The surface covered by this binder was a mostly helical face of a DUF559 domain-containing protein from Bradyrhizobium, where aromatic and aliphatic side chains lay among charged ones. The binder was a 70-residue minibinder that brought two helices to that face. All structures and binding effects here were model predictions, and experiments might show something different.

The target sequence was: MNMEYFDSSDTDELTATGFKPFSACLAEAVDFAAMAREIGPGCDSPIEVSLGVRIRKALRVVGDETLTCQPRYFLDRYIYDLAISRKGRPFPMIIVECDGKDFHSSPEQRQNDAKKSKLAASKGIVLLRFIGSEIHCAPDDCLAKILQTMRFMRPAQLTQAQCDLLDAAGIKRHPPLRSYEPDW

The starting binder was: MIPRFPPEKRERLIEILRQAIPIFEEVMDSVRRLIRQSGDGGSADLRAFLERLRRGYEIAKELERQLEAQ

Each variant was made from the template, meaning the best design so far, and compared with it. Substitutions always refer to the binder.

The first variant combined K9R, A20K and A60V. In the starting binder, K9 lay against target E13, A20 against target F6 and L26, and A60 against target F22. Computed binding went down sharply. The model could not place this variant reliably, leaving no contacts to interpret. Enlarging two alanines that faced hydrophobic residues may have crowded the interface.

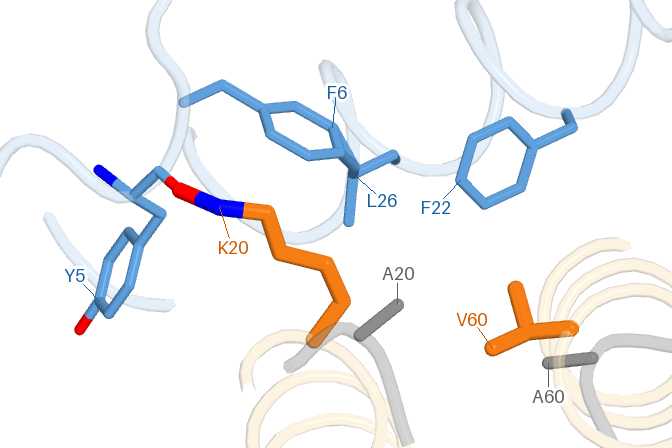
A20K and A60V near target F6, F22 and L26, with old side chains gray, new ones orange and target residues blue. In every panel, a dashed line is a polar contact in that particular model; some don't hold up in repeat predictions, and the text doesn't count them.

Next came I16T, V31A and S38Q, where the old residues met target F6 and D10, F32, and H136, respectively. The set was predicted to be tolerated, and the template stayed. Threonine kept F6 and traded D10 for target L14, alanine only grazed F32, and glutamine added target P46. Small losses and gains may have cancelled.

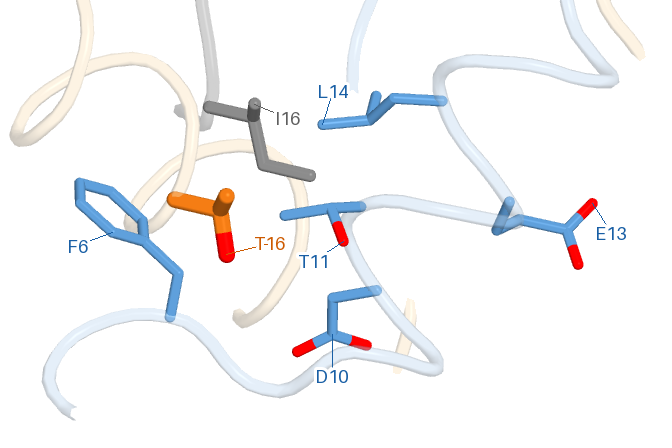
I16T near target F6, D10 and L14.

I23M changed an isoleucine in the first helix that touched target M3, F6, A29 and V30. This was predicted to impair binding. Methionine kept F6 and V30 and reached target E4, but left M3 and A29, while binder A20 lost target L26. The flexible, unbranched chain probably fitted this hydrophobic patch less snugly.

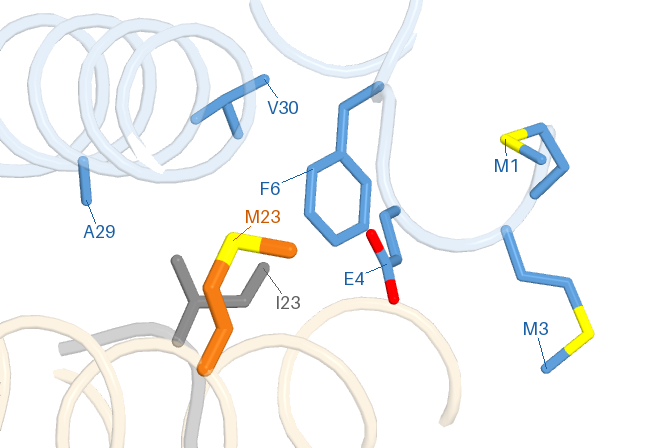
I23M near target E4, F6, A29 and V30.

I23A then appeared with F24L and F49L. Binder F24 rested on target F22, C25, L26 and A29, and binder F49 on target E28 and F32. The combination was computed to be unfavorable. Alanine merely brushed target M1, and L24 retained only F22, although L49 kept its partners. Lost hydrophobic contact at positions 23 and 24 was the likeliest cause.

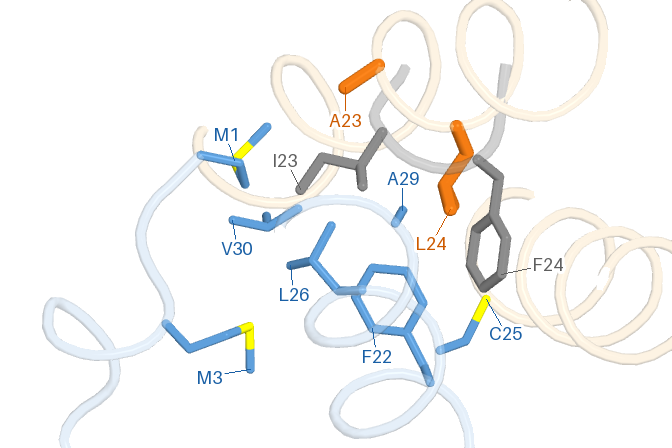
F24L and I23A near target F22, C25, L26, A29 and V30.

I23L replaced the same isoleucine, beside target M3, F6, A29 and V30, with its isomer. Computed binding went up, and this became the template. Leucine touched only A29 and V30, so added contact was not the explanation. Branching farther from the backbone may have suited the patch, and leucine generally favors a helix more than isoleucine does.

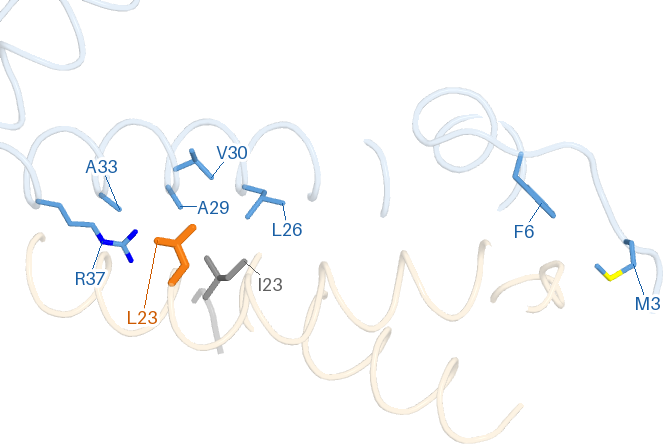
I23L near target F6, A29 and V30.

L34Y, S38L and R55E followed. In the template, L34 touched target P46, I47 and H136, S38 touched H136, and R55 had no lasting partner. Together they were predicted to be advantageous, and all were carried forward. Tyrosine spread across target F32, S45, P46 and V49, leucine covered P46 and H136, and E55 stayed clear. The backbone of binder G42 also gained a hydrogen bond to H136. The larger side chains plausibly buried more surface around the target's proline, though neither was tested alone.

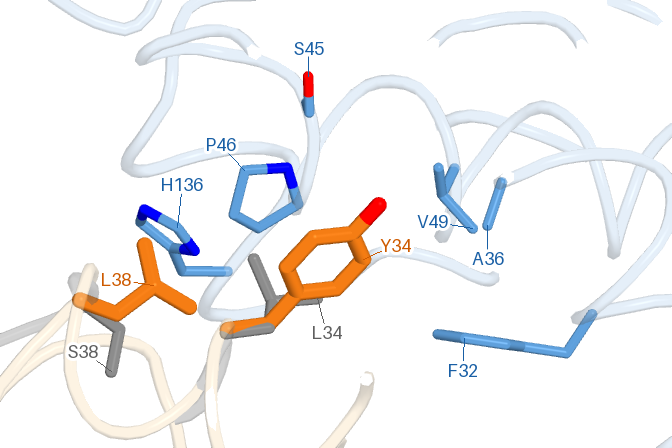
L34Y and S38L near target F32, P46, V49 and H136, with the old binder laid onto the new pose.

Another variant joined L13A, L23V and D45E. Binder L13 sat against target D10 and L14, L23 against target A29 and V30, and D45 formed a salt bridge with target R54. This was predicted to be severely damaging. Alanine hardly reached L14, while valine kept its partners and added target M3, and glutamate preserved the bridge. Binder Y34 and Q37 also lost target V49 and P46, respectively. Shortening L13 was a plausible contributor, but the changes could not be separated.

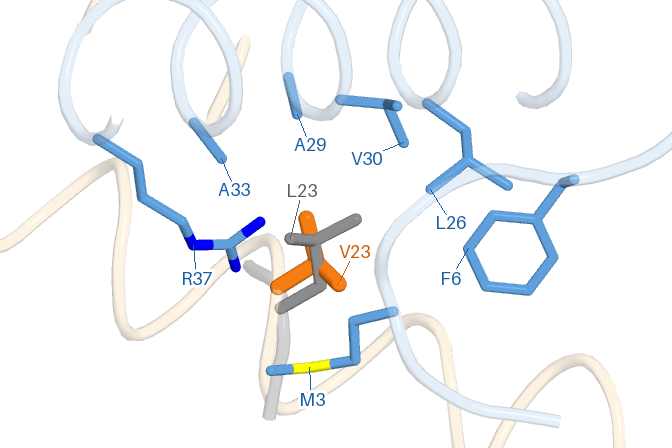
L23V near target M3, A29 and V30.

L13A returned with L17M and L38V, at leucines that touched target D10 and L14, F22, and P46 and H136, respectively. Computed binding fell steeply. Alanine made no stable contact, methionine kept F22, and valine held H136 but lost P46. Both variants containing L13A had fared poorly, suggesting that the leucine mattered, without isolating it.

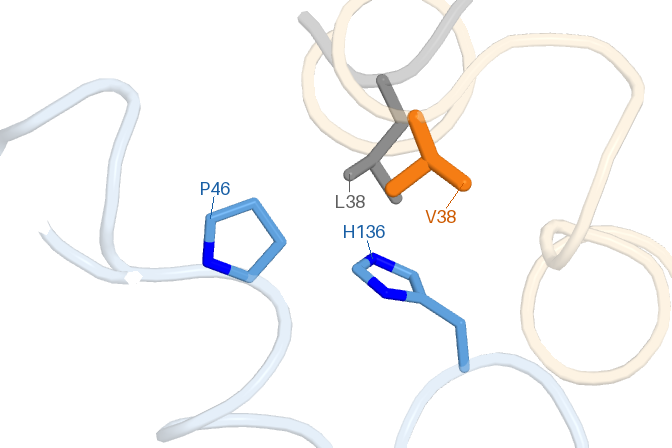
L38V near target P46 and H136.

I2A, R12Q and Q37H came next. Binder I2 touched target F19, and R12 formed a salt bridge with target D10. Binder Q37 lay on target P46 and hydrogen-bonded to the backbone of target G42 and C43. The trio was predicted to impair binding. Alanine lost contact, Q12 lay against target Y5, and histidine kept only C43. The salt bridge from binder K9 to target E13 also disappeared, so weaker polar anchoring may have been responsible.

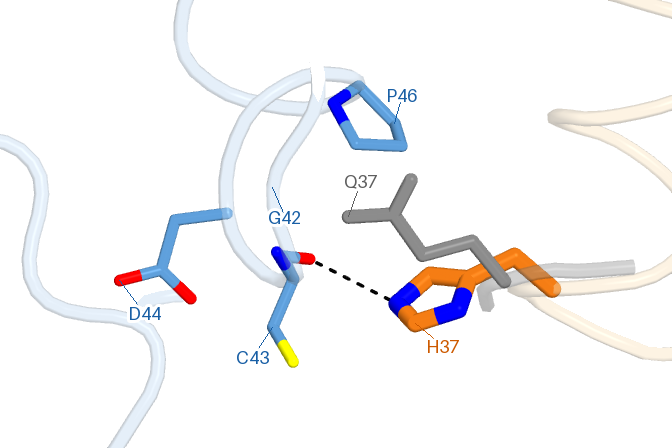
Q37H near target G42, C43 and P46.

I2Y, A20W and E26D altered the isoleucine on target F19, the alanine now lightly touching target F6, F22 and L26, and a glutamate paired with target R37. The result was computed to be strongly unfavorable. Tyrosine only skimmed target T17, and the shorter aspartate lost the salt bridge. Tryptophan contacted target M3, F6, L14, F22 and L26, yet binder F24 lost target A29 and binder V27 lost target A33. The bulky ring may have propped the helix away.

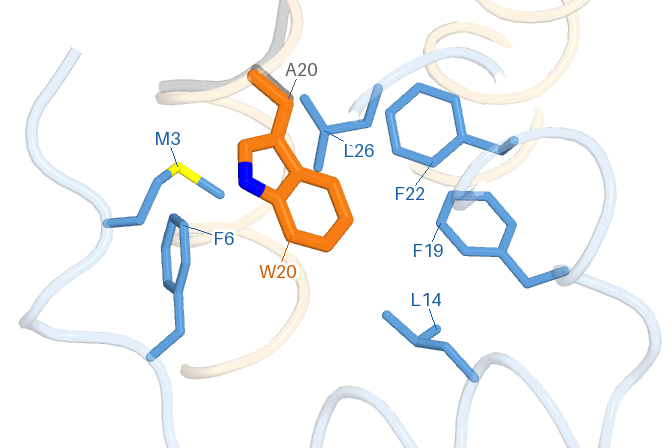
A20W near target F6, L14, F22 and L26.

I2S, A20P and D45P changed the isoleucine by target F19, the alanine by target F6, F22 and L26, and the aspartate bridging to target R54. Computed binding dropped a long way. The binder shifted, with serine out of contact, P20 on F22 and L26, and P45 on target H136 and P139. The bridge was gone, and proline, which cannot donate a backbone hydrogen bond, may have distorted the first helix.

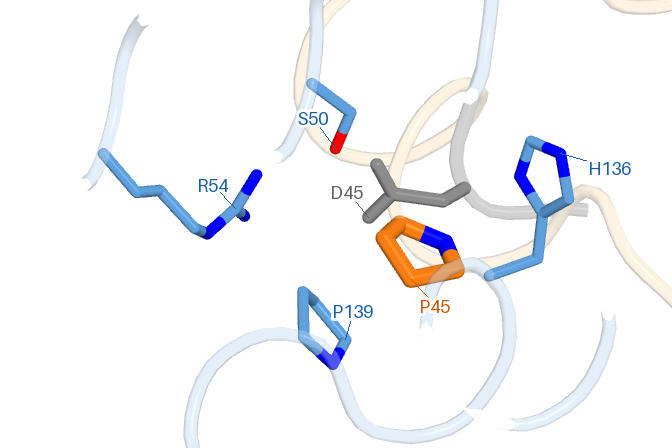
D45P near target R54, H136 and P139.

Y34L, Q37G and I59D were then combined. The tyrosine covered target F32, S45, P46 and V49, the glutamine held target G42, C43 and P46, and the isoleucine touched target F19 and F22. The model predicted a large loss of binding. Leucine kept just F32 and P46, while glycine and aspartate made no consistent contact. Thinner coverage near the proline and a charge beside the phenylalanines could both have contributed.

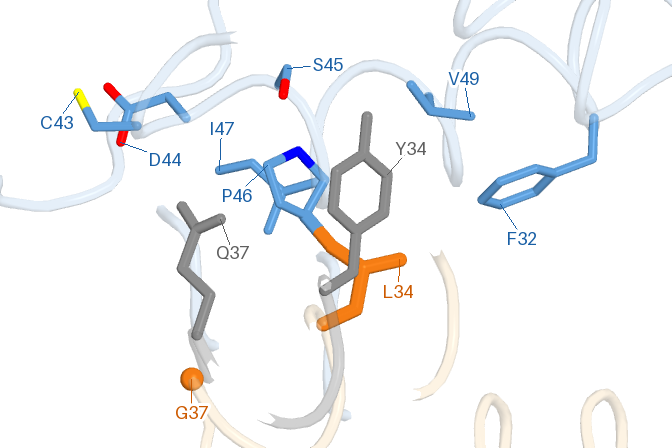
Y34L and Q37G near target F32, C43, P46 and V49.

I16L, L38F and F49D replaced residues touching target F6 and D10, P46 and H136, and E28 and F32, respectively. They were predicted to be very damaging. Leucine kept its partners, but F38 scarcely met H136. Aspartate still touched F32 and gained a hydrogen bond to target S50 and a salt bridge to target R54, but sat near the negative E28. The binder moved, and its L17 and L23 lost their former partners. Charge repulsion and displaced hydrophobic contacts may have outweighed the new bonds.

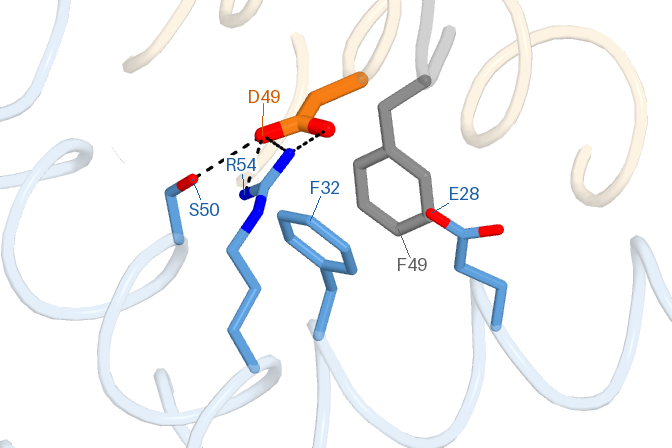
F49D near target E28, F32, S50 and R54.

L63M changed a leucine in the second helix that touched target F19. Computed binding was essentially unchanged, and the substitution was not kept. Methionine added target F22, but binder L13 lost target D10 and binder G42 lost its hydrogen bond. Either hydrophobic side chain seemed to serve.

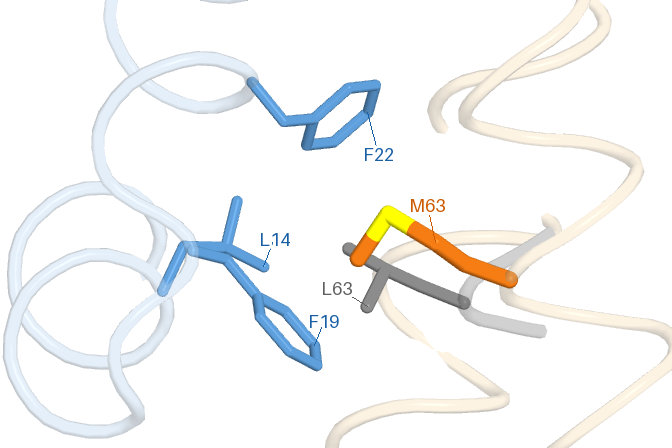
L63M near target F19 and F22.

I16H replaced the isoleucine against target F6 and D10. It was predicted to be tolerated, leaving the template as it was. Histidine lay against target Y5 and F6. Like the earlier threonine, it kept F6, suggesting that this position could accept a polar side chain.

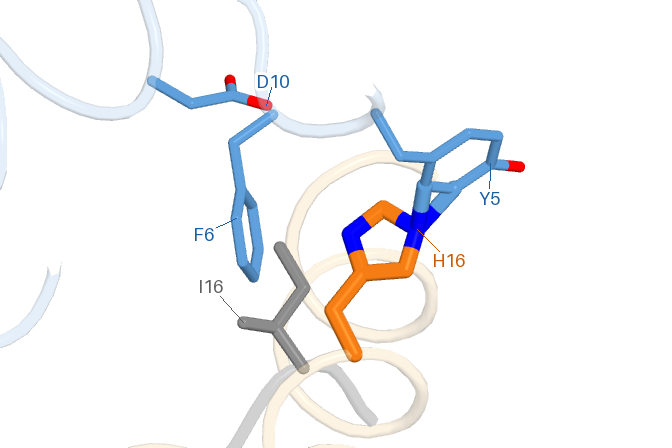
I16H near target Y5, F6 and D10.

F5R, G42L and L53V involved a loop phenylalanine on target E13, the glycine bonded to target H136, and a leucine on target A29. Computed binding held roughly level, and none was retained. Arginine formed a salt bridge with E13, leucine kept the backbone bond and leaned on H136, and valine lost A29. The gains perhaps offset that loss.

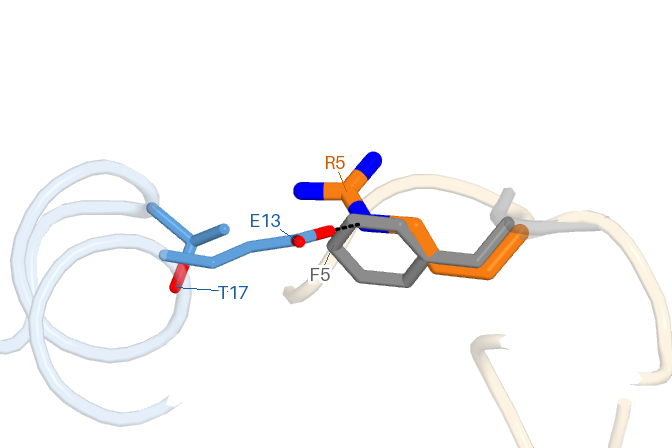
F5R near target E13 and T17.

A20R on its own replaced the alanine that grazed target F6, F22 and L26. It was computed to be highly unfavorable. Arginine contacted F6 and L26, placing a long, charged side chain in hydrophobic surroundings. Every variant that replaced A20 had suffered badly, consistent with a tight space there, and this one isolated the position.

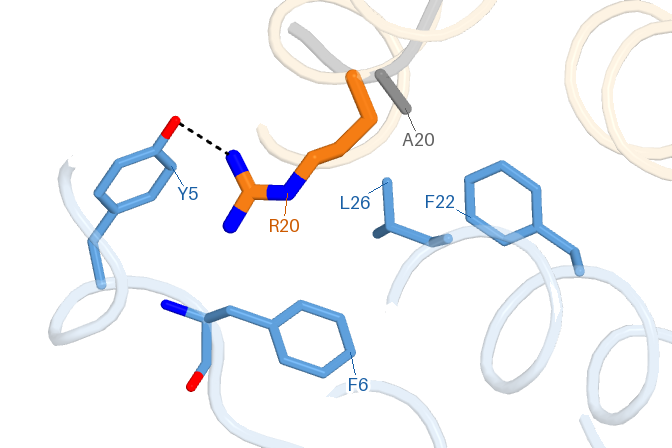
A20R near target F6, F22 and L26.

F5Y, I16H and S30T changed residues that touched target E13, touched target F6 and D10, and brushed target F32, respectively. The combination was predicted to improve binding and became the template. Tyrosine added a hydrogen bond to E13, histidine kept F6 and D10 while hydrogen-bonding to target T11, and threonine settled against F32. Since I16H alone had been neutral, the gain probably required at least one of the other substitutions.

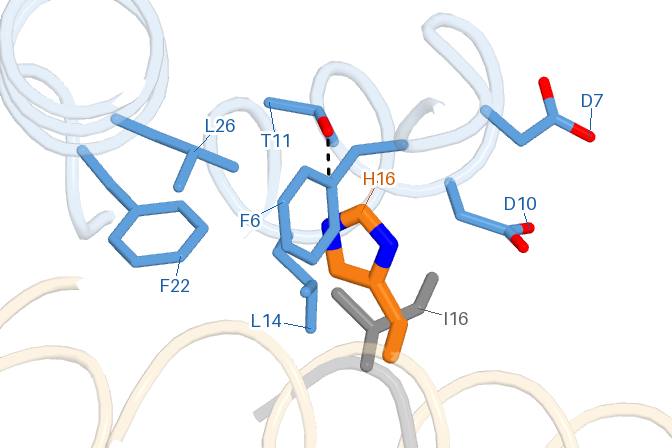
I16H near target F6, D10 and T11.

That variant was the best overall, carrying F5Y, I16H, I23L, S30T, L34Y, S38L and R55E. Its predicted binding was far better than the start's, and its interface was modelled with confidence.

The final sequence was: MIPRYPPEKRERLIEHLRQAIPLFEEVMDTVRRYIRQLGDGGSADLRAFLERLREGYEIAKELERQLEAQ

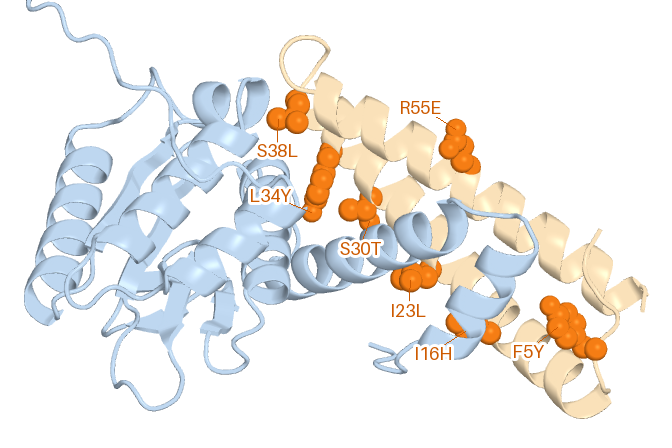
The final complex, with the target pale blue, the binder pale orange and side chains differing from the start as orange spheres.

For this target, the predictions favored a hydrophobic first helix with carefully sized side chains. The clearest preferences were alanine at binder position 20, facing target F6, and leucine at 23, against target A29 and V30. Combined changes also supported binder L13 on target L14, binder F24 across target F22 to A29, and binder Y34 and L38 around target P46. On the second helix, they supported F49 against target F32 and I59 against target F19 and F22.

Around that core, the favored design kept salt bridges from binder K9, R12, E26, D45 and R52 to target E13, D10, R37, R54 and E28, respectively. Binder Y5, H16 and Q37 supplied hydrogen bonds, and positions 16 and 63 allowed some variety. The predictions argued against bulk or charge at 20 and methionine at 23 and, less directly, against helical prolines, shortened hydrophobic side chains at 13 or 24, and aspartate at 49 or 59.